Nanobody mutations against a RusA-like endonuclease, worked through one at a time

The target is a Holliday junction resolvase RusA-like endonuclease from Alphaproteobacteria.

Target sequence: MTITLLGEPKSTSHIYHYHCKFGRPAGYMTAAGKALKEDYQWQARSQWSGPPLAGPLCVEVTLFFGTRRKADIDNFNKLWADALTGIAYEDDSQIERLTIVKGYDKARPRVEVALSPLVG

Starting nanobody, numbered straight along the chain like the target: QVQLVESGGGVVQTGDSLMLSCTVSGHTSNIRSMGWFRQTPRKQREFVAAIRRDDDSEIYGNSVKGRFTVSRDNAKNMVYLRMNSLKPEDTAVYFCAVIDEVEKKYKKDYGLFYWGQGTQVTVSS

A model of the two together, with the target as the first chain:
Amino acid sequence: MTITLLGEPKSTSHIYHYHCKFGRPAGYMTAAGKALKEDYQWQARSQWSGPPLAGPLCVEVTLFFGTRRKADIDNFNKLWADALTGIAYEDDSQIERLTIVKGYDKARPRVEVALSPLVG
Amino acid sequence: QVQLVESGGGVVQTGDSLMLSCTVSGHTSNIRSMGWFRQTPRKQREFVAAIRRDDDSEIYGNSVKGRFTVSRDNAKNMVYLRMNSLKPEDTAVYFCAVIDEVEKKYKKDYGLFYWGQGTQVTVSS
Repeated sequence: MTITLLGEPKSTSHIYHYHCKFGRPAGYMTAAGKALKEDYQWQARSQWSGPPLAGPLCVEVTLFFGTRRKADIDNFNKLWADALTGIAYEDDSQIERLTIVKGYDKARPRVEVALSPLVG
Repeated sequence: QVQLVESGGGVVQTGDSLMLSCTVSGHTSNIRSMGWFRQTPRKQREFVAAIRRDDDSEIYGNSVKGRFTVSRDNAKNMVYLRMNSLKPEDTAVYFCAVIDEVEKKYKKDYGLFYWGQGTQVTVSS
């Protein structure tokens, strides 16, 4: 099952601020991050008609950037994963296998998320 | 705990304008955003438009961008959809919806969706 989230992929540093307090990291979602998450939630809700998937999941995400650029693609997964929580799955800890693919599409930057049960 | 009632649907002609209204009642203090979906006989639900409570920023589905406008009246807990330049492919049941934030105890910031019963819009050629 595939969910398409239109918009330029955004890094975790764009959507969260982190700081340390007593040696422990603490963070909060920025106002811009909250807006992007809600945008993704509205898009995802229309594409997901059933209950959240139960059990362990296998996920392939393709990040289609609008420009060819250097990107640490492991840093671009927090937003879509948080936005799909409560829609496609109840907790992103259900994702036990994650494949991250980098793509390019100038006309239509987006994130494509393919979800399936992890067999076995 | 949240009730949504849509109104303003009907039969119109291609090129007409129509305004839908949605009254949101009940426990509304945690609502983050309000918006609209539609469902046609042939397709699953399609996202139409939404507006954020915090800053009134607007989000539109690609098929309605430039033709539809979402707005709200915070004092009355109402959300509106003005539909201009209507086409036969806009024929659908339109659902009002909200994202409600109730999850402090789960330590995650995720939204719960509520929606109404829907109102029919039919666009004749």

The structures and the binding effects here are all computed, not measured, so experiments might show something different.

1. The first mutant is Asn30Tyr + Asp109Pro, one mutation in CDR1 and one in CDR3. Should Asn30Tyr + Asp109Pro be adopted, the model expects the target to be held about equally tightly. Residue 30 has no steady target contact as Asn or as Tyr. Asp109 starts with a salt bridge and a backbone hydrogen bond to the target's Lys37, and Pro109 has neither. My inference is that the Lys37 contacts add little here, though a small gain from Tyr30 could be hiding a loss. The starting design stays the running best.

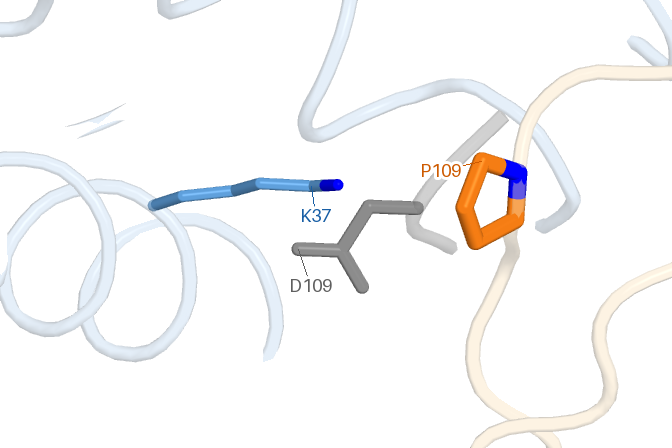
Close-up of Asp109Pro near the target's Lys37, with the old side chain in gray, the new one in orange and the target's residues in blue. Throughout, dashed lines are the polar contacts of just the one model drawn; only those that persist from model to model count as bonds in the text.

2. Next is Gly111Thr + Phe113Val, both in CDR3. For the Gly111Thr + Phe113Val variant, predicted binding to the target probably deteriorates, and by a lot. In the running best, Phe113 packs against the target's Gln41, Trp42 and Arg45, while Gly111 only grazes Gln41. With both mutations in, the model no longer settles on a reliable way of docking. Val is smaller than Phe and has no aromatic ring, so lost packing is a likely reason, but Thr111 could share the blame. The running best is unchanged.

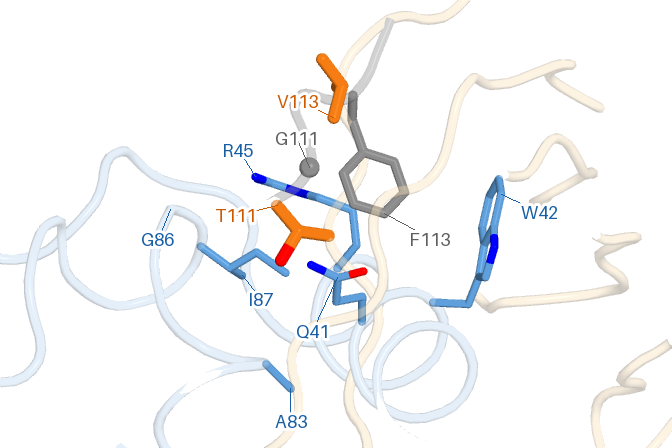
Close-up of Gly111Thr + Phe113Val, laid onto the earlier design's pose, with the target's Gln41, Trp42, Arg45, Ala83, Gly86 and Ile87.

3. Ser33Asp + Met34Pro changes two neighbors in CDR1. Next to the running best, the Ser33Asp + Met34Pro variant is predicted to bind the target far worse. Ser33 hydrogen-bonds to the target's Trp42 and packs on it, and Met34 touches the same Trp lightly. The mutant gives no dependable complex, so there are no new contacts to read. One plausible factor is that Asp33 brings a negative charge close to the target's Glu38, but Pro34 can't be ruled out. The mutant is dropped.

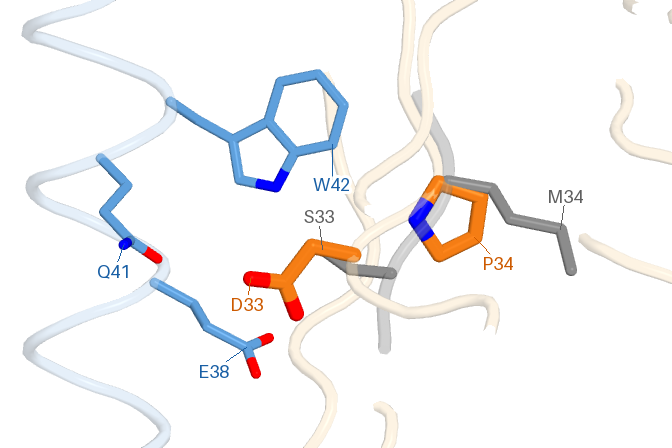
Close-up of Ser33Asp + Met34Pro, laid onto the earlier design's pose, with the target's Glu38, Gln41 and Trp42.

4. Gly111Thr + Phe113Glu returns to the CDR3 pair from trial 2, now with an acid at 113. The Gly111Thr + Phe113Glu mutant should, by prediction, bind the target far less avidly than the running best. Phe113's packing on Gln41, Trp42 and Arg45 is what's at stake again, and again the model finds no trustworthy placement. Glu could in principle pair with Arg45, but a charged chain is probably a poor replacement for an aromatic one beside Trp42. Thr111 is along for the ride again, so its own effect stays unknown. Nothing is carried forward.

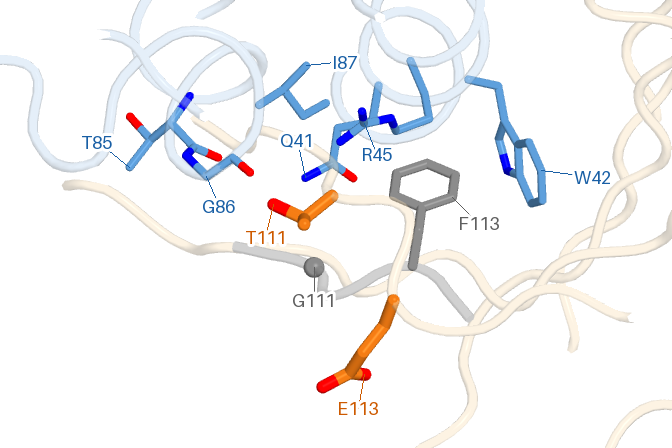
Close-up of Gly111Thr + Phe113Glu, laid onto the earlier design's pose, with the target's Gln41, Trp42, Arg45, Thr85, Gly86 and Ile87.

5. Phe113Tyr tests that position alone, and it's a gentle mutation: the ring stays and a hydroxyl is added. Against the running best, the Phe113Tyr variant loses on predicted affinity. Phe113 packs on Gln41, Trp42 and Arg45, and the Tyr version leaves the model without a firm binding arrangement. Since the ring is kept, the likely problem is the extra polar group in a spot that suits a purely nonpolar side chain. Phe113 stays in the running best.

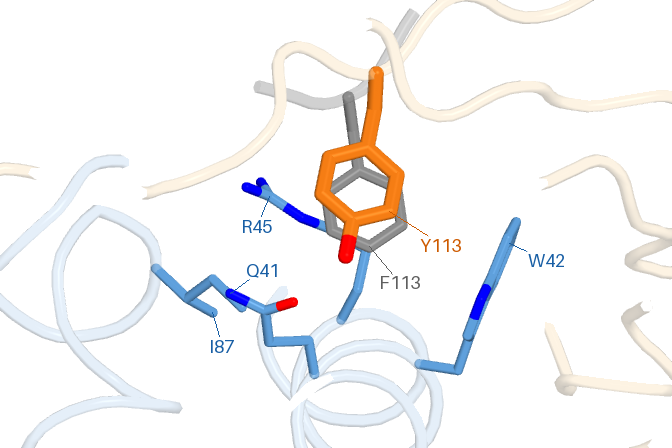
Close-up of Phe113Tyr with the target's Gln41, Trp42, Arg45 and Ile87.

6. Lys104Asn + Tyr110Arg makes two changes in CDR3. Should Lys104Asn + Tyr110Arg be adopted, the target will be held more tightly, according to the model. Lys104 had no steady contact, whereas the Asn104 side chain hydrogen-bonds to the backbone of the target's Glu90. Tyr110 packed on Thr85 and Gly86; Arg110 keeps Gly86 and forms a salt bridge with Glu90. Nearby, Ile99 now packs on Glu38, Tyr106 on Asp91, and Asp109 hydrogen-bonds to Gln41. Placing a positive charge by an acidic residue probably helps, though the two mutations aren't separated. This mutant becomes the running best.

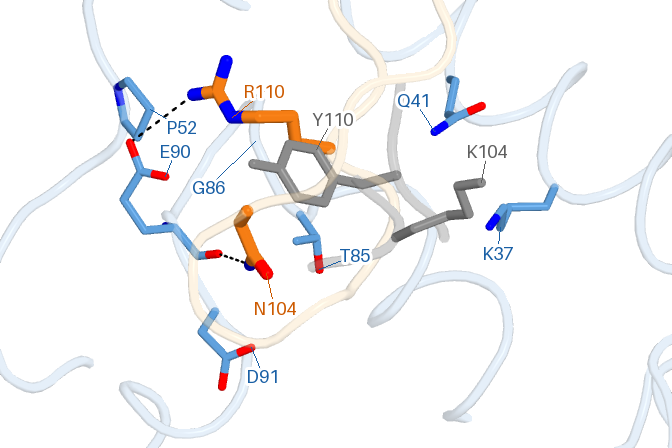
Close-up of Lys104Asn + Tyr110Arg with the target's Lys37, Gln41, Pro52, Thr85, Gly86, Glu90 and Asp91.

7. Gly35His + Arg110Gln pairs a CDR1 mutation with one at the new Arg. For the Gly35His + Arg110Gln variant, predicted binding to the target probably deteriorates. Gly35 only brushed Trp42, and His35 packs on the target's Ser46. Arg110 gives up Gly86 and its Glu90 salt bridge, and Gln110 holds nothing steadily. Neutral Gln can't replace that charge pairing, which may be part of the cost. The whole binder also sits differently, so neither mutation can be singled out. Gly35 and Arg110 both stay.

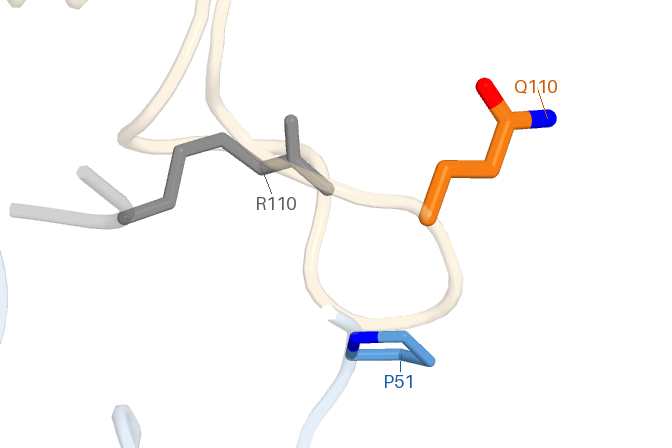
Close-up of Arg110Gln near the target's Pro51, with the old binder laid onto the new pose.

8. Ser33Arg + Asp109Asn puts a large, charged side chain in CDR1 and removes a charge in CDR3. Next to the running best, the Ser33Arg + Asp109Asn variant is predicted to bind the target far worse. Ser33 currently hydrogen-bonds to Glu38 and Trp42 and packs on Trp42; Asp109 has a salt bridge with Lys37 and a hydrogen bond to Gln41. No believable pose comes back for the mutant. Arg is far bulkier than Ser, so crowding at 33 is a reasonable guess, but it isn't isolated from Asn109. The running best stands.

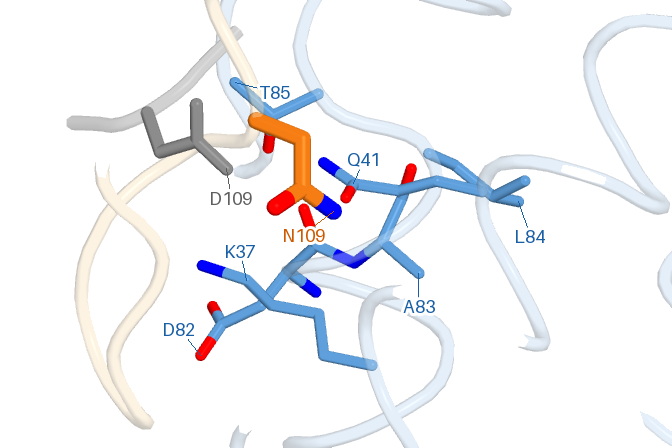
Close-up of Asp109Asn, laid onto the earlier design's pose, with the target's Lys37, Gln41, Asp82, Ala83, Leu84 and Thr85.

9. Tyr106His + Arg110Pro is another CDR3 pair. The Tyr106His + Arg110Pro mutant should, on the model's estimate, bind the target less avidly than the running best. Tyr106 loses its packing on Asp91, and Arg110 loses both Gly86 and the Glu90 salt bridge; neither replacement makes a steady contact. Ile99's packing on Glu38, Asn104's hydrogen bond to Glu90 and Asp109's salt bridge with Lys37 go as well. Pro has no charge to offer Glu90, which probably contributes, with His106 as an unseparated partner. The mutant isn't kept.

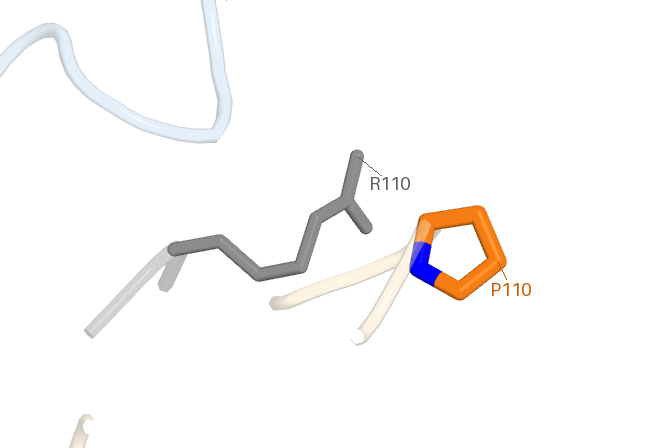
Close-up of Arg110Pro, with the old binder laid onto the new pose and no target residue close enough to be drawn.

10. Arg32Lys is a single CDR1 mutation that keeps the positive charge. Against the running best, the Arg32Lys variant loses on predicted affinity. Arg32 packs on Glu38, forms a salt bridge with it and hydrogen-bonds to Gln41; Lys32 keeps only the packing. Asp109 gains a backbone hydrogen bond to Lys37, but Ser33 and Ile99 lose their contacts with Glu38, and Asn104 loses Glu90. Positive charge alone doesn't seem to be enough here, likely because Arg can make more hydrogen bonds than Lys. Arg32 stays.

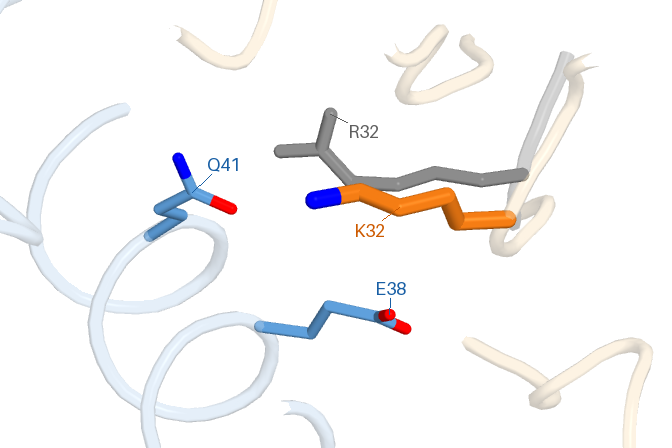
Close-up of Arg32Lys with the target's Glu38 and Gln41.

11. Ser33Thr + Ile99Val makes two small changes, in CDR1 and CDR3. Should Ser33Thr + Ile99Val be adopted, the target will be held much more weakly, the model predicts. Ser33 hydrogen-bonds to Glu38 and Trp42, and Ile99 packs on the same two residues. The mutant has no pose worth trusting. Val is shorter than Ile and may fill the space near Trp42 less well, while Thr adds bulk at 33; the pair can't be untangled. The running best doesn't move.

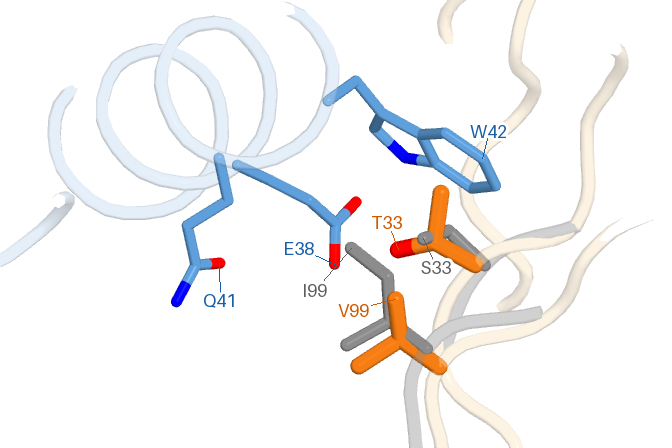
Close-up of Ser33Thr + Ile99Val, laid onto the earlier design's pose, with the target's Glu38, Gln41 and Trp42.

12. Gly111Ala adds a single methyl group in CDR3. For the Gly111Ala variant, predicted binding to the target probably improves. Gly111 only skimmed Gln41 and Thr85, while Ala111 packs on Gly86 and Ile87. Ile59 in CDR2 also picks up Glu38, although Ser33 loses its hydrogen bond and packing with Trp42. The simplest inference is that a small nonpolar group is welcome beside Ile87. Ala111 is carried forward in the new running best.

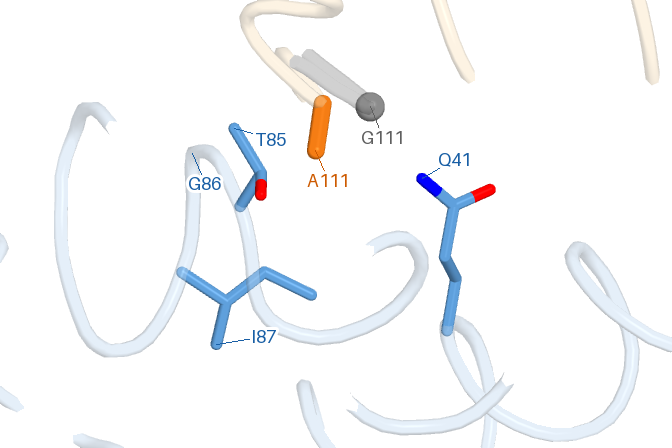
Close-up of Gly111Ala with the target's Gln41, Thr85, Gly86 and Ile87.

13. Asp109Val + Phe113Tyr combines a new CDR3 mutation with the one from trial 5. Next to the running best, the Asp109Val + Phe113Tyr variant is predicted to bind the target far worse. Asp109 has its salt bridge with Lys37 and hydrogen bond to Gln41, and Phe113 packs on Trp42 and Arg45. The model can't place the mutant with any certainty. Tyr113 also did poorly alone, so its added polarity probably hurts again; what Val109 adds isn't clear. Both original residues stay.

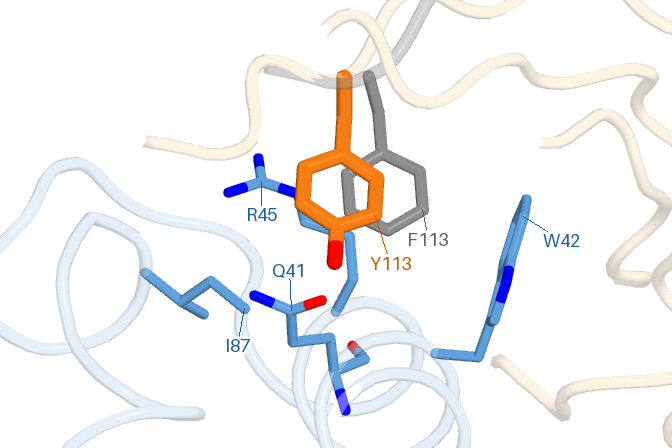
Close-up of Phe113Tyr with the target's Gln41, Trp42, Arg45 and Ile87.

14. Arg32Lys + Asp100Glu revisits CDR1 Lys32, with a longer acid in CDR3. The Arg32Lys + Asp100Glu mutant should, by prediction, bind the target less avidly than the running best. Arg32's salt bridge with Glu38 and hydrogen bond to Gln41 disappear, leaving Lys32 just grazing Glu38. Residue 100 has no steady contact either way. Ser33 regains Trp42 but loses Glu38, Ile59 also loses Glu38, and the Lys37 salt bridge passes from Asp109 to Glu101. The result agrees with trial 10: Lys seems a weaker partner than Arg here. The running best keeps Arg32 and Asp100.

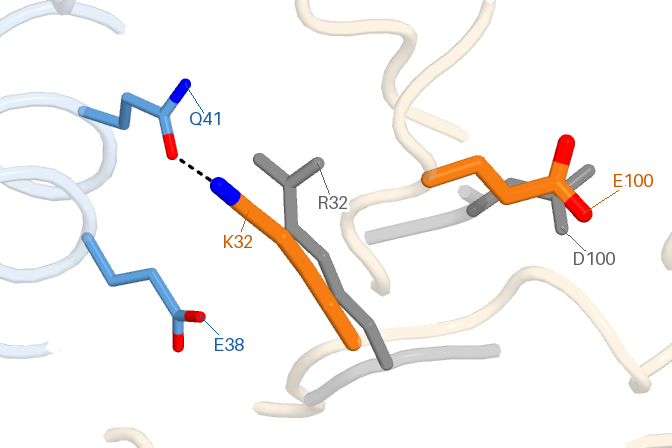
Close-up of Arg32Lys + Asp100Glu with the target's Glu38 and Gln41.

15. Gly35Leu + Phe113Asn enlarges a CDR1 residue and shrinks a CDR3 one. Against the running best, the Gly35Leu + Phe113Asn variant loses heavily on predicted affinity. Gly35 barely meets Trp42, and Phe113 packs on Trp42 and Arg45. The model offers no convincing complex for the mutant. Asn is small and polar, a poor stand-in for Phe's nonpolar ring, but Leu35 may do damage too. Neither mutation is kept.

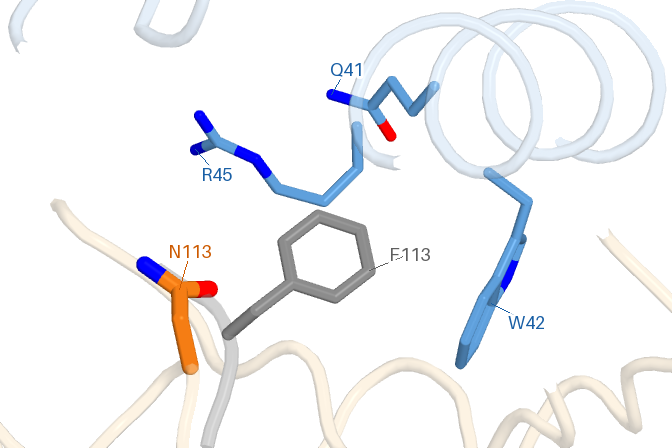
Close-up of Phe113Asn, laid onto the earlier design's pose, with the target's Gln41, Trp42 and Arg45.

16. Met34Leu swaps one nonpolar CDR1 side chain for another. Should Met34Leu be adopted, the target will be held more weakly, the model suggests. Met34 has only a slight contact with Trp42, and so does Leu34. The listed contacts don't explain the drop, so I won't guess at a reason. Met34 stays in the running best.

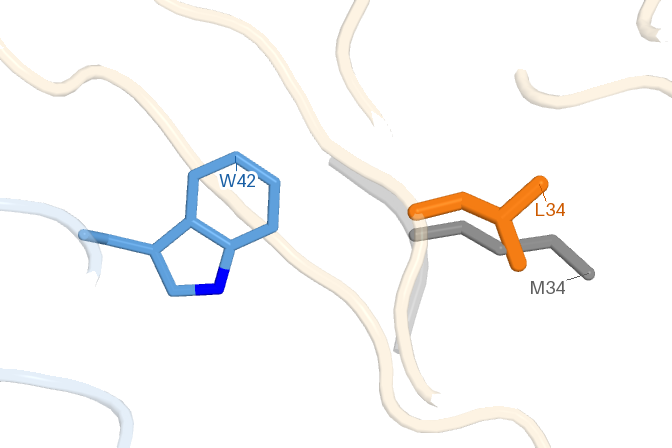
Close-up of Met34Leu with the target's Trp42.

17. Ile99Leu rearranges a CDR3 side chain without changing its size much. For the Ile99Leu variant, predicted binding to the target probably improves. Ile99 packs on Trp42 alone, whereas Leu99 reaches Glu38, Gln41 and Trp42. Ser33 regains its hydrogen bond and packing with Trp42. On the debit side, Arg32 loses Gln41 and comes near the like-charged Lys34, Ile59 loses Glu38, and Asp109 loses its Lys37 salt bridge. Leu's differently branched chain probably covers this patch more fully. Leu99 goes into the new running best.

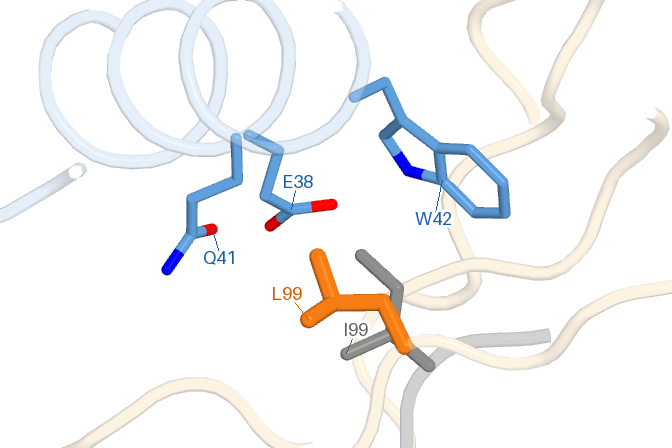
Close-up of Ile99Leu with the target's Glu38, Gln41 and Trp42.

18. Tyr106Asn + Asp109Pro makes two CDR3 changes, bringing back Pro109 from trial 1. Next to the running best, the Tyr106Asn + Asp109Pro variant is predicted to bind the target better. Tyr106 packed on Asp91, and Asn106 hydrogen-bonds to it instead. Residue 109 touches Lys37 and Thr85 only lightly, before and after. Asn's polar side chain probably suits acidic Asp91, but Pro109 may also contribute. Both mutations are carried forward.

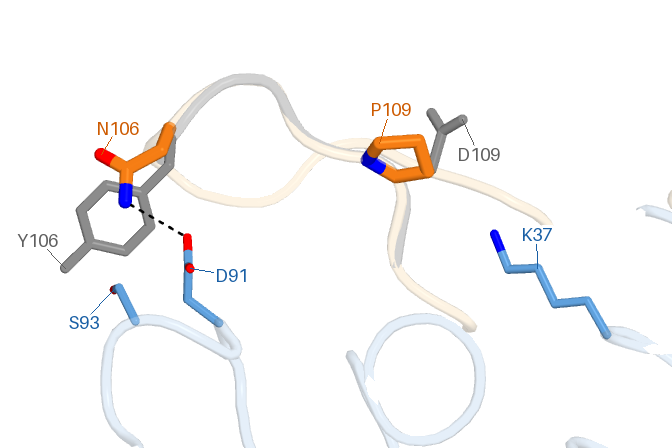
Close-up of Tyr106Asn + Asp109Pro with the target's Lys37, Asp91 and Ser93.

That last mutant is the overall best, predicted to bind far better than the starting design. It carries Ile99Leu, Lys104Asn, Tyr106Asn, Asp109Pro, Tyr110Arg and Gly111Ala.

Final sequence: QVQLVESGGGVVQTGDSLMLSCTVSGHTSNIRSMGWFRQTPRKQREFVAAIRRDDDSEIYGNSVKGRFTVSRDNAKNMVYLRMNSLKPEDTAVYFCAVLDEVENKNKKPRALFYWGQGTQVTVSS

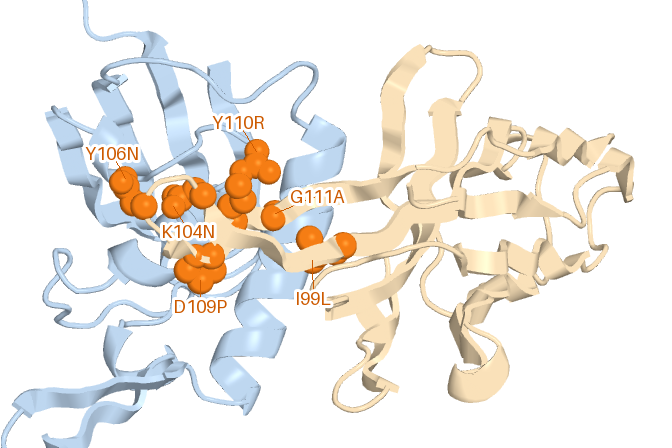
The whole final complex, with the target in pale blue, the binder in pale orange and the side chains that differ from the start as orange spheres.

So what does this target want from a binder? The predictions favor a nonpolar center on the target's Trp42, with polar and charged partners around it. Keep Phe at 113: Val, Glu, Asn and even Tyr all lose, though only Tyr was tried alone. Leu is favored at 99, and Ala at 111; Thr111 appeared only alongside Phe113 mutations, so it remains unjudged.

Toward the target's Glu38, use Arg at 32, since Lys loses both times. Keep Ser at 33, with the caveat that Asp, Arg and Thr there were always tested with a partner. Toward Glu90 and Asp91, the predictions favor Arg110 with Asn at 104 and 106, though each of these arrived as part of a pair. Avoid giving up Arg110's positive charge.

Position 109 looks tolerant of Pro, while Asn and Val there are unresolved. Leave Met34 alone, and treat larger residues at Gly35 with caution, as both attempts came with a second mutation.